The binder covers a surface of the CRISPR-associated endoribonuclease Cas2 from Cytophagales that is made of a largely hydrophobic C-terminal strand and neighboring helices and loops.

The target sequence is: MLYLASYDIENDKLRLKVANSLLAAGLERLQRSVFVGTLDDGGQQRLLTEINRYLLDADPAGTQFMLMPLAEAYARKTDWLGHGPPDWTYHCHQALTLII

The starting minibinder, 94 residues long, is: MSQFQQVLEAAKKLFEHARKHGGPTSVRLEARDGRTFIINLLSSGRIEFFLIDENGTHLLSEKELEKEFDDYMRKNPGAMPVSEIPKKIREAMQ

Structures and outcomes here are all computed rather than measured, with each effect resting on how a model rates the interface it predicts. Each round makes one or more swaps in the template, the best binder so far.

What does F50L do, given that this strand phenylalanine rests on the target's helical L23 and A24? It is predicted to diminish binding. The model can no longer place the binder with confidence, which suggests that the broad ring helps seat it on the helix.

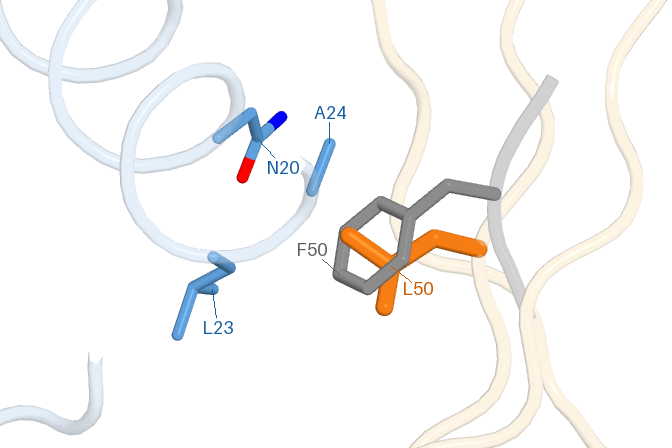
F50L near target N20, L23 and A24, with the old side chain gray, the new one orange and target residues blue. Dashes in these pictures mark polar contacts in a single prediction; the text follows the consensus of the predictions, so the two can differ.

Does charge matter at K88, a binder helix residue lying against target L98? K88E leaves predicted binding about the same. Glutamate still meets L98, so the contact probably depends little on the charged tip.

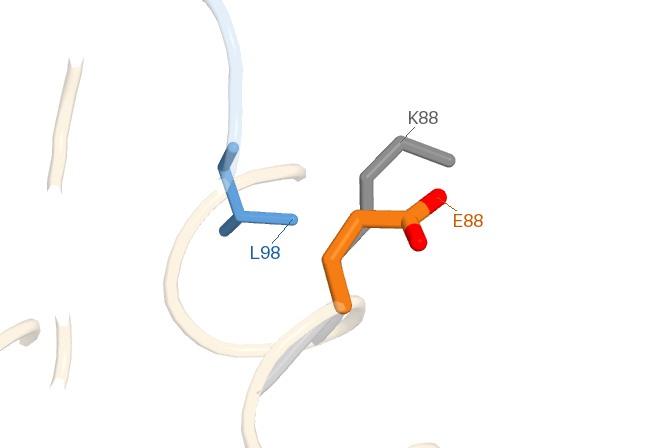
K88E beside target L98.

How about an aromatic ring against that same leucine, with K88Y? The prediction is again level. Tyrosine keeps the contact, and the position appears tolerant.

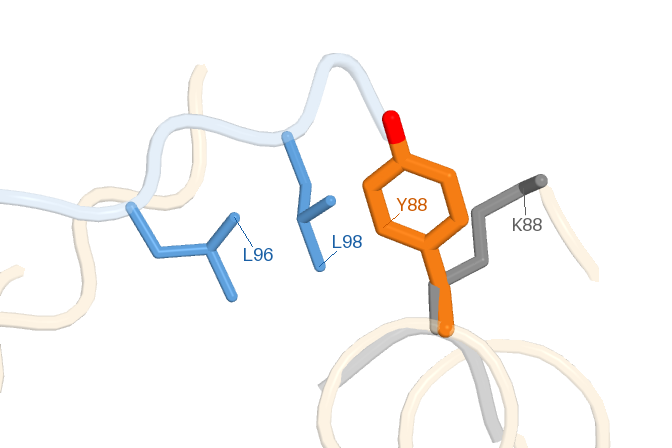
K88Y with target L96 and L98.

What comes of R28I+L29F+I38F? On the binder's first strand, R28 touches target T97 near the like-charged R46, and L29 meets target L98 and I100; on the second, I38 meets target A24. The trio underperforms in silico. The packing persists and I28 adds target A95, so the contacts do not explain the loss, and no single swap can be blamed.

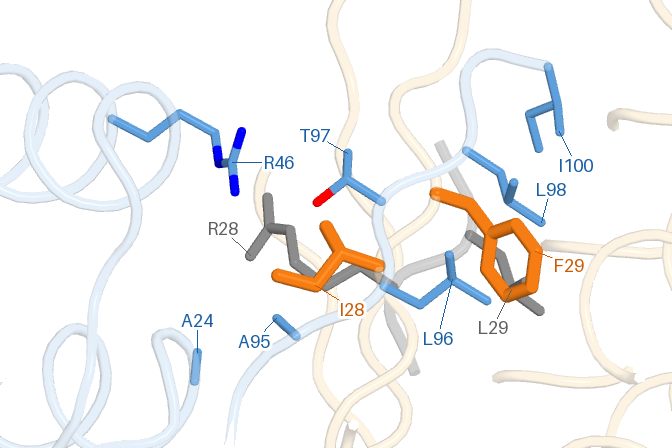
R28I and L29F with target A24, R46 and strand residues including T97, L98 and I100.

And A10E+M80K+K88E, where helical A10 has no steady partner, loop residue M80 touches target I100, and K88 touches target L98? Predicted binding hardly moves. K80 adds a hydrogen bond to the backbone of target I99, while binder I89 loses target L96, changes that may offset each other.

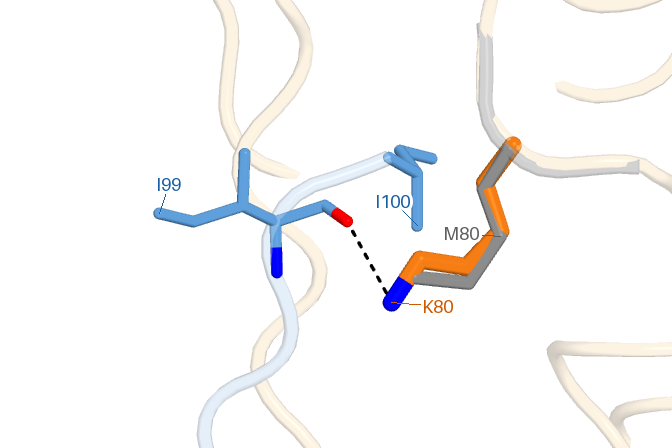
M80K beside target I99 and I100.

Binder loop residue S43 leans on target Y90 and hydrogen-bonds to target E28 through both backbone and side chain. What happens when S43A removes its hydroxyl? The design ties with the template in the prediction. Alanine retains the backbone bond and the Y90 contact, so the hydroxyl seems dispensable.

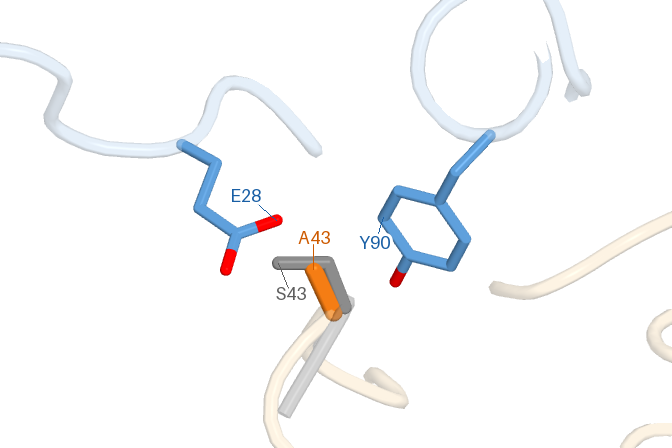
S43A with target E28 and Y90.

What does E48M do on the third strand, where glutamate has no steady target contact? It is predicted to boost binding and enters the template. Methionine only grazes target L23, and binder R28 now lies against target R46. A nonpolar side chain plausibly suits the leucine's surroundings better than a charge does.

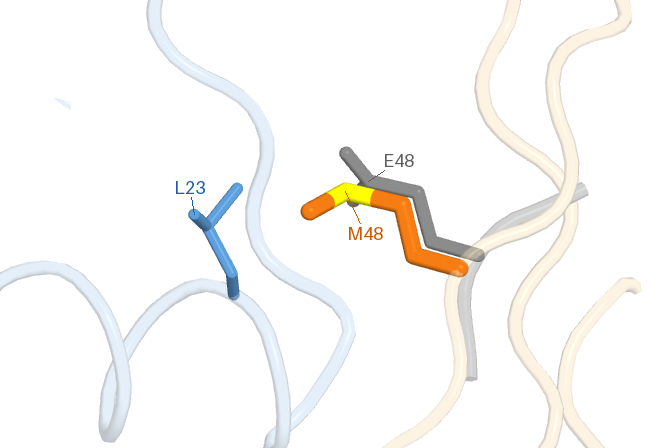
E48M near target L23.

Binder R28 sits against target R46 and T97, and its backbone pairs with target L96 and L98. What follows from reversing its charge with R28E? Predicted binding is much weaker. Yet the glutamate keeps the pairing, forms a salt bridge with R46 and hydrogen-bonds to T97. These contacts leave the result unexplained, and they caution against judging a design by one attractive charge pair.

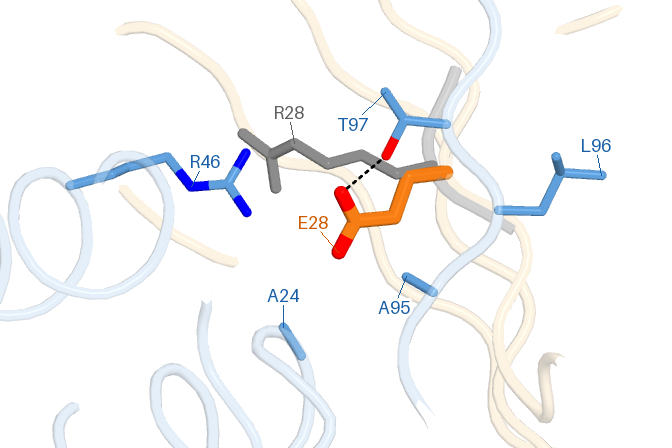
R28E among target A24, R46, A95, L96 and T97.

How does G56V fare, in a loop where glycine just brushes target E50 and Y54? It comes out behind in the prediction. Valine makes the same faint contacts, so the cost may lie in the loop's shape, since glycine allows backbone angles that valine resists.

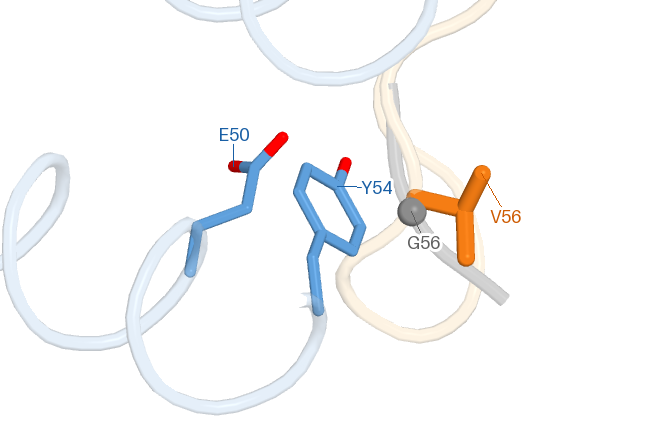
G56V near target E50 and Y54.

What about I52K, at a strand position that skims target E50? This swap underperforms in silico. Lysine forms a salt bridge with E50, but binder I38 loses target A24 and binder R28 no longer rests on target R46. The new pairing may come at the expense of nearby packing.

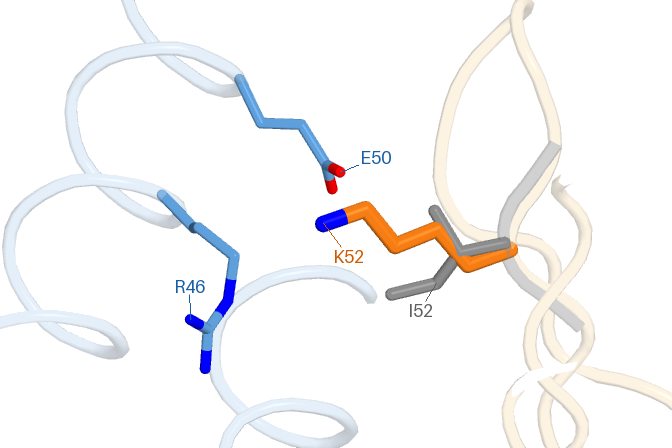
I52K with target R46 and E50.

On the binder's second strand, L42 touches target E28 and bonds through its backbone to target Y90. What does L42F change? It comes out ahead in the prediction and joins E48M in the template. Phenylalanine keeps both contacts and also reaches target L23 and G26, probably filling space that leucine leaves open.

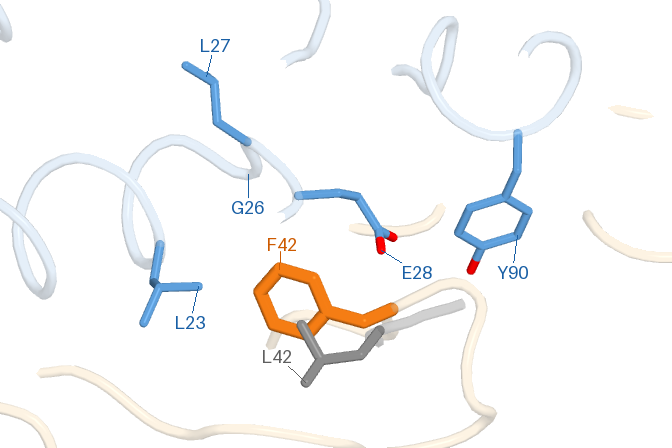
L42F with target L23, G26, L27, E28 and Y90.

What does a ring do on the fourth strand, where L59Y replaces a leucine in glancing contact with target N20? Predicted binding is essentially unchanged. Tyrosine is just as marginal a partner for N20, so its bulk apparently goes unused.

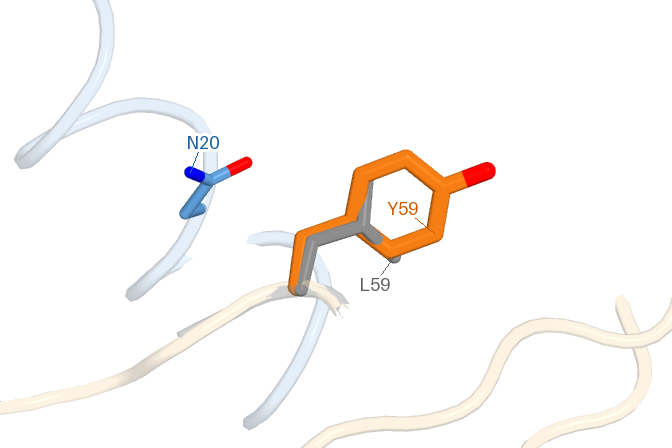
L59Y beside target N20.

How does L41Q+S43Q+I52V play out? The backbone of binder strand residue L41 bonds to target Y90, S43 engages target E28 and Y90, and I52 skims target E50. The combination outperforms in silico and becomes the template. Q41 and V52 have the same contacts as their predecessors. Q43 gives up the side-chain bond to E28 but lies against target D87 and H91, hydrogen-bonding to H91 and the D87 backbone. That longer polar reach is a plausible contributor, although this round cannot separate the three swaps.

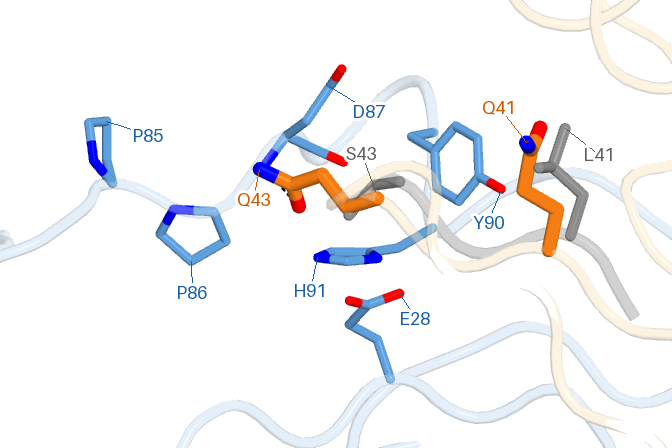
S43Q and L41Q with target residues including E28, D87, Y90 and H91.

What is the effect of R28K+F42T+Q43S? Here binder R28 meets target A95 and T97, F42 covers target L23, G26 and E28, and Q43 reaches target D87, Y90 and H91. The design falls far behind in the prediction. Lysine preserves the strand contacts, but threonine loses the ring's packing and serine loses D87 and H91. Thinning that patch probably hurts, though the lysine may share the blame.

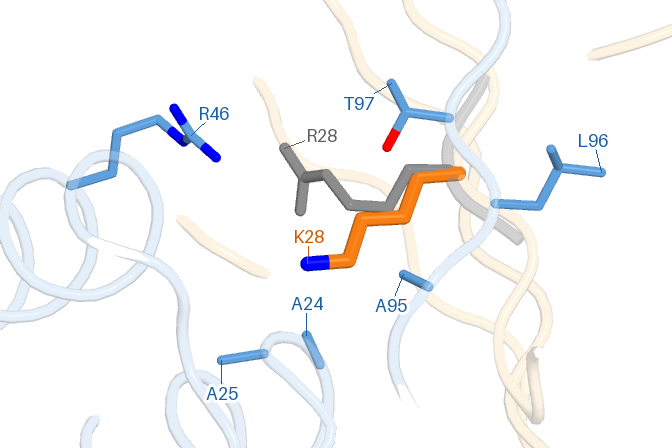
R28K with target residues including A24, R46, A95 and T97.

What if Q41L restores leucine where glutamine's backbone bonds to target Y90? The prediction stays level, and the template keeps Q41. Leucine makes the same backbone bond, which suggests that the earlier three-swap gain comes from S43Q, I52V or both.

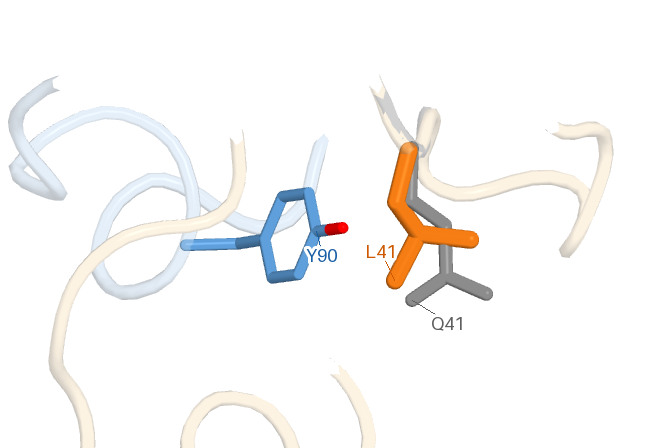
Q41L beside target Y90.

How does F50L behave in the present template, where the ring still rests on target L23 and A24? It is predicted to diminish binding sharply. Leucine touches both residues, but binder N40 loses its bond to the backbone of target A24, and binder R32 stops nestling against target I100. The smaller side chain may alter how the whole binder sits.

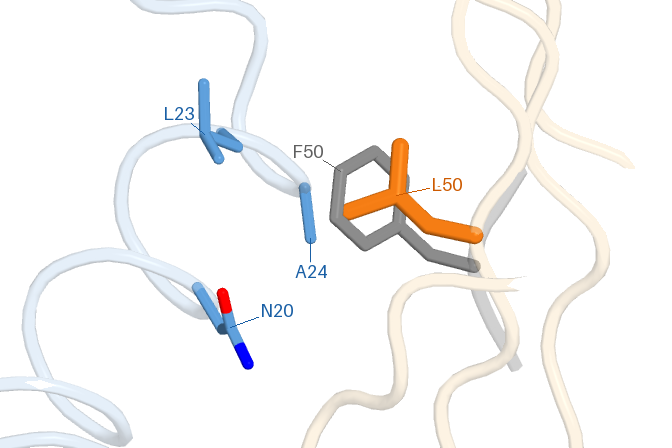
F50L with target N20, L23 and A24.

And P24V+T25Q+F50I, when binder loop residue P24 touches target A95 and L96, its neighbor T25 engages target Y90, H93 and Q94, and F50 covers target L23 and A24? Predicted binding is far weaker. Those contacts survive and V24 adds target Q94, but binder N40 again loses its bond to A24. Removal of the ring is a reasonable suspect, though the loop swaps cannot be cleared.

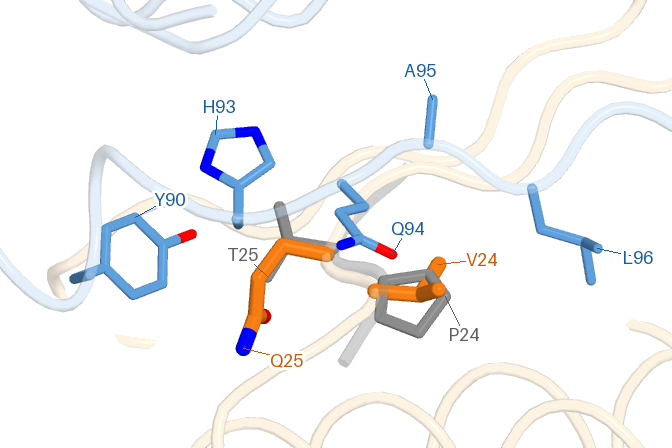
T25Q and P24V with target Y90, H93, Q94, A95 and L96.

The best design overall carries L41Q+L42F+S43Q+E48M+I52V and comes out far ahead of the starting binder, with a confidently predicted interface.

Its sequence is: MSQFQQVLEAAKKLFEHARKHGGPTSVRLEARDGRTFIINQFQSGRIMFFLVDENGTHLLSEKELEKEFDDYMRKNPGAMPVSEIPKKIREAMQ

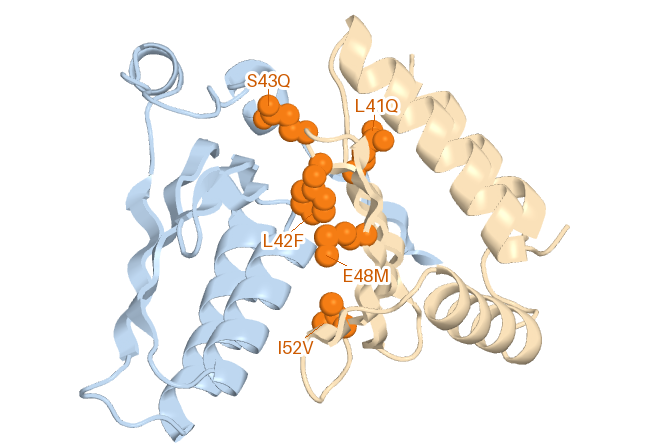
The whole final complex, with the target pale blue, the binder pale orange and side chains that differ from the start as orange spheres.

What, then, does this target want? The predictions favor a binder whose residues 25 to 30 pair backbone to backbone with target Q94, L96, L98 and I100. Largely nonpolar binder side chains, including L14, L29, F37, F69, Y72, I85 and I89, surround the two leucines and the isoleucine of that stretch.

Around target L23 and A24, they favor phenylalanine at binder positions 42 and 50 and methionine over glutamate at 48. They also favor keeping the binder's R28 and G56. Glutamine at 43, reaching toward target D87 and H91, and valine at 52 are supported only together. Binder positions 41, 59 and 88 tolerate the alternatives tried.

The changes to avoid, by these predictions, are shrinking the ring at binder position 50, putting valine in place of the loop glycine, and introducing glutamate at 28 or lysine at 52, where a modelled salt bridge comes with weaker predicted binding.